The surface covered by the binder was a largely nonpolar patch of helices and neighbouring strands on the target, bacterial 20S proteasome subunits A/B, of which the sequence shown may be just one domain. The binder was a nanobody, numbered sequentially along its chain.

Target: MSTVVVVKKAGRVVIAADTLTSFGDTKCRGKYIENKDKILTFKDSYIGLVGSAAHSNVFYSIINNYANLLSFKSREDIFESYIKLHPILKEKYFLTTQEGDESEQVYESSQINALITNRYGIFGVFSWREVYDYERFWAVGSGSSFALGAMYAAYDLLSTPEEIAKVGVEAGAEFDNGSALPDSIYSVQLKVVEK

Starting nanobody: QVQLVESGGGLVQAGGSLRLSCAASGYTGNVLAYGWFRQAPGKEREGVAAMAVGGDLILYADSVKGRFTISRDKGKNTVYLQMDSLKPEDTATYYCAAFILISEPGAETQWGQGTQVTVSS

Predicted structure:
């Protein structure tokens, strides 16, 4: 359970996340663990994962062992990277590809939802490899509705993407029982596009 | 889908007060935030005040802090903007907006038609 947000404004992009880990009814605040950060770094990209804590270890191993297959420069690059990763996830990391009723599932599931932030923008990639390029902001995880409402309220009233992202994660942490402060936050300058 | 109708605009002397209302009808279960925006002639639309539906976040533009108050009556599905100590610079068309989560990973802003506020000196 998590609150992960991405924000684009004023020539910068931001990703932020809470640091709570939950074990059933027991919560482990980020201050009690060294690997609390839900955001992974890959070259100049930041990747926020939601779901099982095991996803972080899998992606950490992918970054170290399969980096040459990955490009996160565009919606299309992210899709192709995830297509190349899917057989590796199944064969090397033992991914179970069934997510729900098999008769209604059109594609094998990666069971991974992520937000990506880099100099090219803010993106979402979902379990059927749906990839989105967001214009302003988005959020994922159990706290996402609180974060989305708060960031909408803040977007046209706060000037920096960092302030907007903190408001979003703080709303998730305050009201979602699966999210808690402290947060982690990363900012990247967008690539300048001349017209 | 939610529909928004603003009312309460009009002509008022500087230093006066007005209360704008935004009646929300239709389906509101997917609304995550409400906002008030304004647009003066020859200027871009700007945010004035906003509130998140979940939780207690309320924010104001610096130009209206301490003078304007956003509030919501859940029972009537109505969002208000109380405008006190009005200045000629507050003259604009005021729009209510709702931020709506849609079934795809995405969102929309639903707008009202606007109500005119004119503040004379």
């Amino acid at each position: 359970m998590s609150t992960v947000v991405v924000v684009k404004k004023a020539g910068r992009v931001v990703i932020a996340a809470d640091t709570l880990t939950s074990f059933g009814d027991t919560k482990c605040r980020g201050k009690y663990i060294e690997n609390k950060d839900k955001i992974l770094t890959f070259k100049d990209s930041y990747i926020g994962l939601v779901g099982s804590a095991a996803h972080s270890n899998v992606f950490y191993s992918i970054i170290n062992n399969y980096a040459n297959l990955l490009s996160f420069k565009s919606r299309e690059d992210i899709f192709e990277s995830y297509i190349k990763l899917h057989p590796i996830l199944k064969e090397k990391y033992f991914l179970t590809t069934q997510e729900g009723d098999e008769s209604e599932q059109v594609y094998e599931s990666s069971q991974i939802n992520a937000l990506i932030t880099n100099r090219y923008g803010i993106f979402g990639v979902f379990s059927w490899r749906e990839v989105y390029d967001y214009e302003r902001f988005w959020a994922v995880g159990s706290g996402s509705s609180f974060a989305l409402g708060a960031m909408y309220a803040a977007y046209d009233l706060l000037s920096t993407p960092e302030e907007i992202a903190k408001v979003g994660v703080e709303a998730g942490a305050e009201f979602d029982n699966g999210s808690a402060l402290p947060d982690s936050i990363y900012s990247v300058q967008l690539k300048v596009v001349e017209k | 889908q939610v529909q928004l109708v603003e009312s309460g605009g009009g002509l008022v002397q500087a230093g006066g007060s007005l209360r704008l209302s935004c009646a929300a009808s239709g389906y509101t279960g997917n609304v995550l935030a409400y906002g008030w925006f304004r647009q003066a002639p020859g200027k871009e639309r700007e945010g004035v005040a906003a509130m998140a539906v979940g939780g207690d976040l309320i924010l104001y533009a610096d130009s209206v802090k301490g003078r304007f108050t956003i509030s919501r009556d859940k029972g009537k599905n109505t969002v208000y903007l109380q405008m006190d100590s009005l200045k000629p610079e507050d003259t604009a068309t005021y729009y209510c907006a709702a931020f709506i989560l849609i079934s795809e990973p995405g969102a929309e802003t639903q707008w009202g038609q606007g109500t005119q506020v004119t503040v004379s000196s």

All structures and binding outcomes here were computed, and none was measured. Each trial mutated the incumbent, the best design so far, and was compared with it.

Trial 1 made G55F+D56V in CDR2, and predicted affinity fell sharply. The binder's G55 had only grazed target F146 and F175, whereas phenylalanine packed against both and reached A150 and A171. V56 lost the aspartate's faint touch on target F175. The added packing did not explain the fall, which could have come from losing glycine's flexibility or the aspartate.

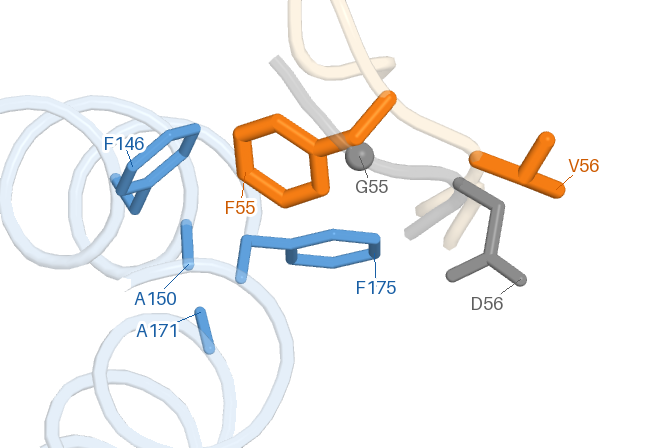
G55F+D56V near target F146, A150, A171 and F175, with old side chains gray, new ones orange and target residues blue. The close-ups each come from a single predicted structure, whose polar contacts are dashed; the text counts only contacts that most of the models share.

Trial 2, L59M+F99M in CDR2 and CDR3, ranked worse. M59 traded target L157 for A153, while M99 kept the phenylalanine's partners, target F137, L148 and Y152. A flexible chain may have fitted this aromatic site less well than a flat ring.

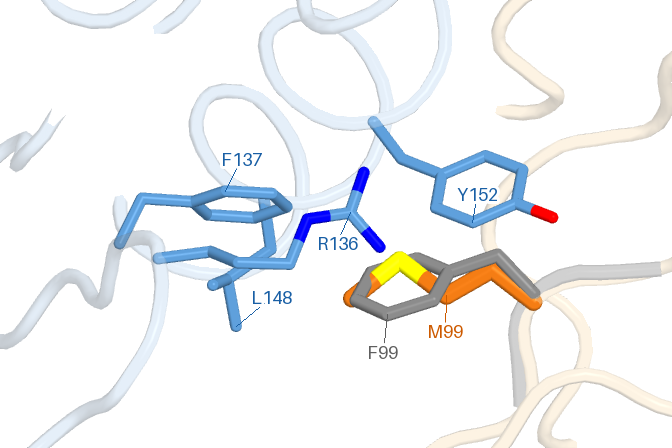
F99M beside target R136, F137, L148 and Y152.

With D56H+L57I in CDR2, trial 3 was predicted to bind far more weakly. The binder's L57 had rested on target A150, but the variant could not be placed reliably, leaving no new contacts to interpret. Both replacements of D56 had now accompanied large losses, though neither was tested alone.

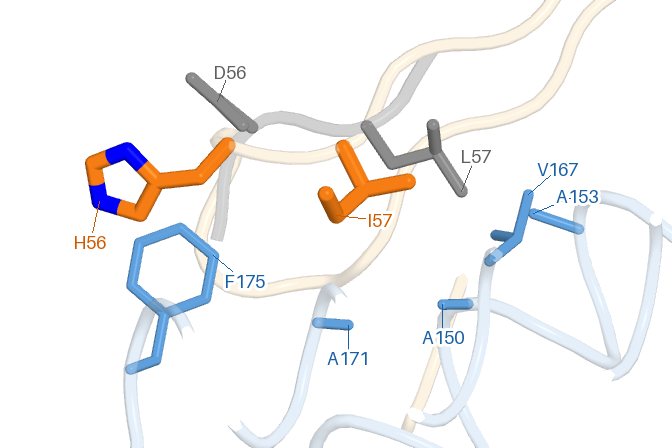
D56H+L57I near target A150, A153, V167, A171 and F175.

Trial 4 introduced L59F+F99W and was predicted to diminish binding. F59 gained target A153 and V167 but left L158, and W99 kept the same partners. Elsewhere, binder A33 lost target G149 and binder L57 lost A150, suggesting that the larger rings held the nanobody slightly off the helix.

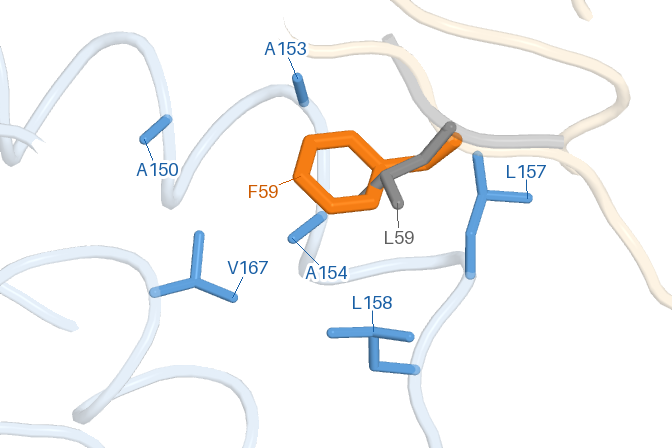
L59F among target A150, A153, A154, L157, L158 and V167.

Trial 5, A33W+A50L in CDR1 and CDR2, ranked far worse. The original alanines lay against the target helix, A33 on G149 and Y152 and A50 on A153. No dependable binding arrangement emerged for the variant, plausibly because this close approach left no room for bulk.

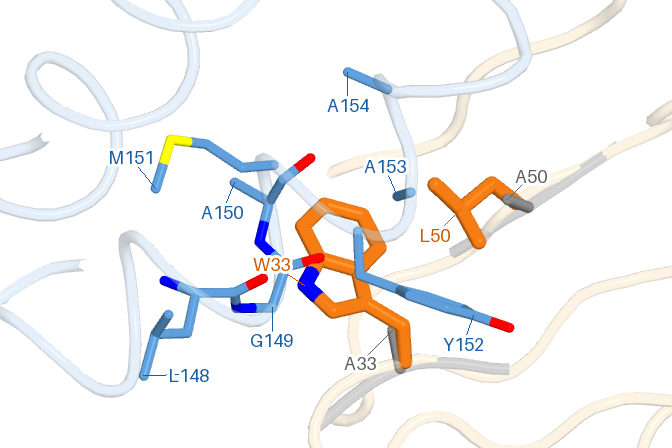
A33W+A50L laid onto the earlier design's pose, beside target G149, Y152 and A153.

Trial 6 made G55V+L57V in CDR2, and predicted affinity rose. V55 turned glycine's glancing contact with target F146 and F175 into packing, while V57 kept target A150 and added V167. Compact hydrophobic side chains appeared to suit this nonpolar patch. Both mutations entered the incumbent.

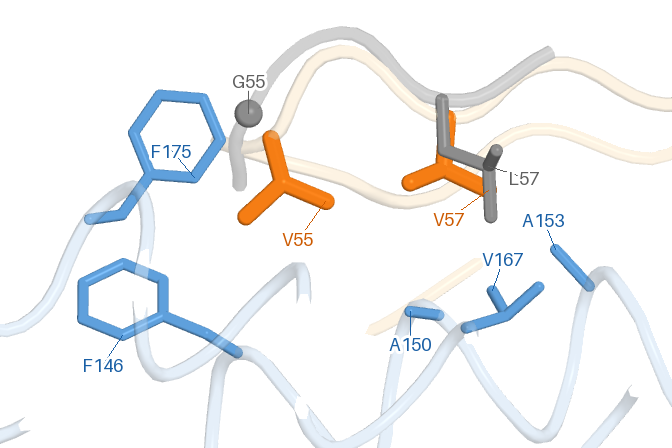
G55V+L57V beside target F146, A150, V167 and F175.

Trial 7, L59M+F99L, was predicted to bind much more weakly. M59 retained the leucine's partners and added target A153, but L99 held only target Y152, losing F137 and L148. The shrunken contact at binder position 99 was the likelier cause.

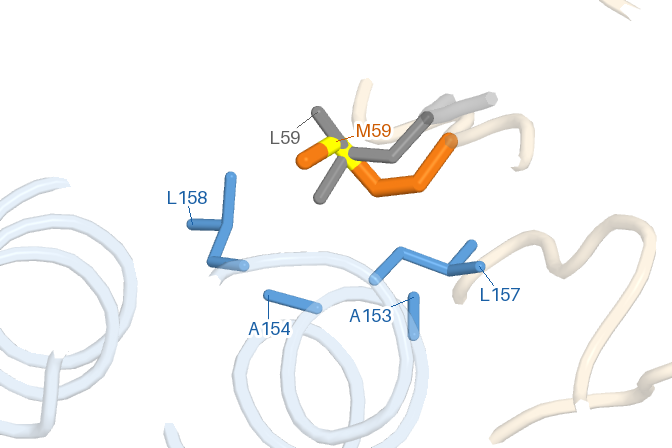
L59M against target A153, A154, L157 and L158.

A50K+L59G in CDR2, trial 8, brought a steep fall in predicted affinity. K50 kept target A153, packed on Y152, hydrogen-bonded to its backbone and formed a salt bridge with D156. G59, however, gave up the leucine's packing. Binder L32 gained target S145, but binder A33 and framework residue F37 lost target G149 and D156, respectively. The new polar bonds apparently could not repay the lost packing.

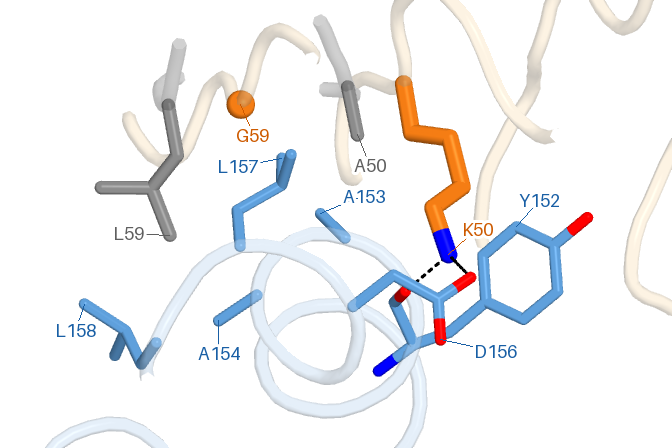
A50K+L59G near target Y152, A153, A154, D156, L157 and L158.

Trial 9 introduced G54D+T109D, in CDR2 and CDR3, and was predicted to boost binding. D54 packed on target F146, which glycine had only brushed, and binder V55 now reached target A171. D109 replaced threonine's marginal contact with target Y152 by a salt bridge to R136. Either the packing or the charge pairing could have helped, and both mutations were carried forward.

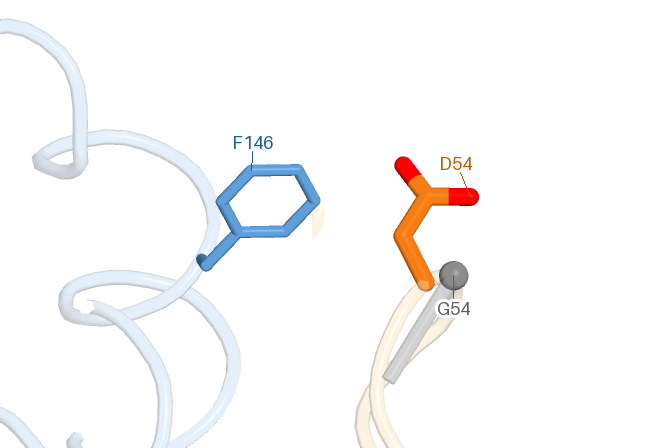
G54D beside target F146.

Trial 10, L32K+G35P in CDR1, ranked far worse. K32 lost the leucine's packing on target L148, and P35 lost glycine's light touch on Y152. The nanobody shifted, separating its A52, F99 and L101 from target G149, F137 and W138, respectively. A charge facing a nonpolar partner, or proline's backbone restriction, could have been responsible.

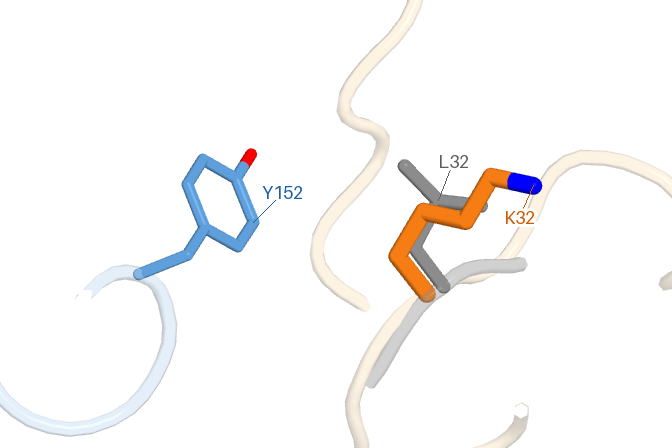
L32K near target Y152, with the old binder laid onto the new pose.

For L59M+L101F in CDR2 and CDR3, trial 11, predicted affinity was essentially unchanged. M59 added target A153 and V167, F101 kept W138 and added L148, and binder E104 gained target F126. The extra contacts brought no evident benefit, so the incumbent stayed. Methionine seemed tolerable at 59, pointing to position 99 in trials 2 and 7.

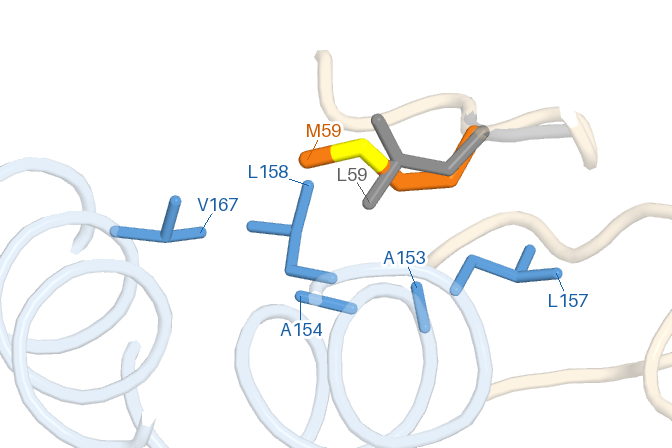
L59M among target A153, A154, L157, L158 and V167.

Trial 12 made G35Q+A107V, in CDR1 and CDR3, and was predicted to diminish binding greatly. Q35 merely skimmed target Y152, D156 and L157, and V107 packed on W138 as alanine had. Binder L101 lost target W138, while binder D109 exchanged its salt bridge for packing on target Y152. The added bulk may have displaced CDR3.

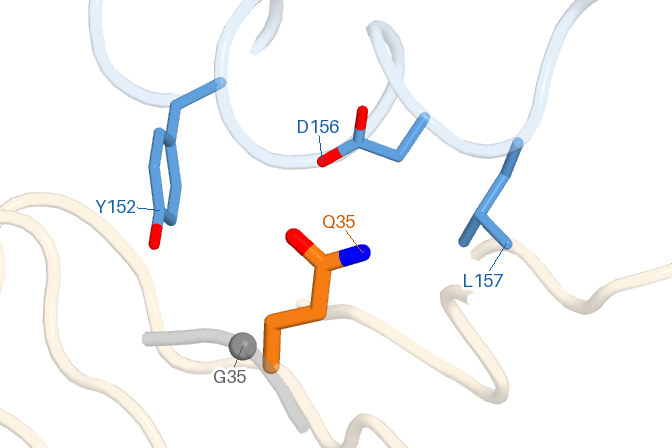
G35Q near target Y152, D156 and L157.

Trial 13, V57L+I100T in CDR2 and CDR3, ranked about level with the incumbent and was not kept. The restored L57 held target A150 but not V167, and position 100 had no stable target contact either way. Binder L59 lost target L158, and binder D109 left R136 to pack on and hydrogen-bond with target Y152. Neither V57 nor the salt bridge therefore looked indispensable, hinting that G55V had mattered more in trial 6.

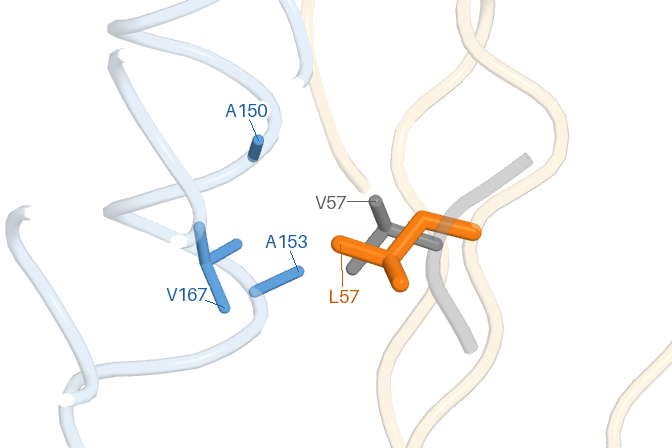
V57L beside target A150, A153 and V167.

With I100V+P105S in CDR3, trial 14 was predicted to bind more tightly. V100 still had no lasting target contact. S105 kept proline's packing on target F126 and Y132 and added a backbone hydrogen bond to Y134. Binder E104 gained packing on target F126, a hydrogen bond to N113 and a backbone hydrogen bond to W138. Replacing proline frees a backbone amide and loosens the chain, which may have let the loop settle against the strands, though V100 could also have contributed. Both mutations joined the incumbent.

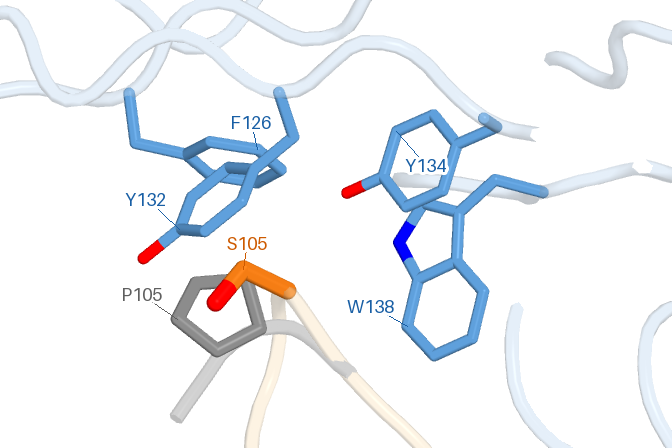
P105S among target F126, Y132, Y134 and W138.

Trial 15 made Y34E+E104D, in CDR1 and CDR3, and predicted affinity held about steady. E34, like the tyrosine, scarcely met target Y152. The shorter D104 kept the backbone bond to target W138 but lost N113 and F126, suggesting that those contacts contributed little. The incumbent remained.

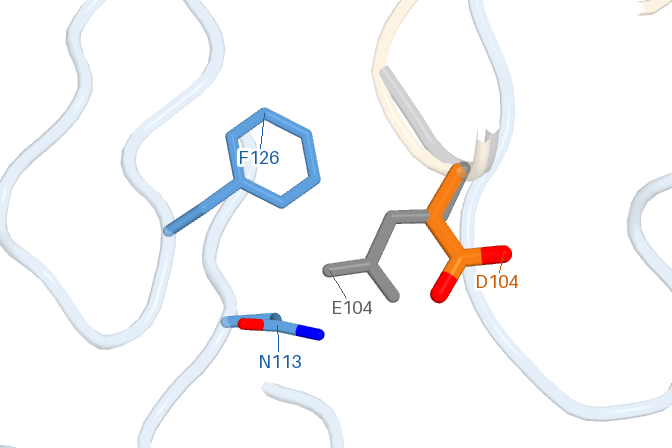
E104D near target N113 and F126.

The best design overall came from trial 14 and carried G54D+G55V+L57V+I100V+P105S+T109D. It ranked far better than the start, with a confidently modelled interface.

Final nanobody: QVQLVESGGGLVQAGGSLRLSCAASGYTGNVLAYGWFRQAPGKEREGVAAMAVDVDVILYADSVKGRFTISRDKGKNTVYLQMDSLKPEDTATYYCAAFVLISESGAEDQWGQGTQVTVSS

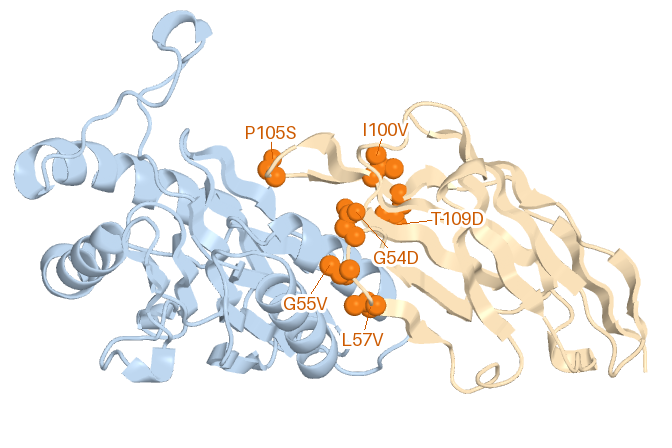
The final complex, with the target pale blue, the binder pale orange and side chains that differ from the start as orange spheres.

The predictions favored a close, mostly hydrophobic fit along the target helix. Binder A33, A50 and A52 offered small side chains to target G149, Y152 and A153. Around them, binder L32 supplied nonpolar packing on target L148, binder F99 a phenyl ring for target F137, L148 and Y152, and binder position 59 a leucine, or perhaps methionine, for target A154 and L157. In CDR2, valine at 55 suited target F146, A171 and F175, and valine or leucine at 57 suited A150.

On the strand side, the predictions favored binder L101 and a small A107 against target W138, with backbone hydrogen bonds from an acidic 104 and a serine at 105. Aspartates at binder 54 and 109 were favored as a pair, beside target F146 and R136.

Although mutations were always tested in pairs, the predictions argued against bulk at binder 33 and 50, a charge at 32, phenylalanine at 55, stripping the side chain from 59, and replacing G35, D56 or F99.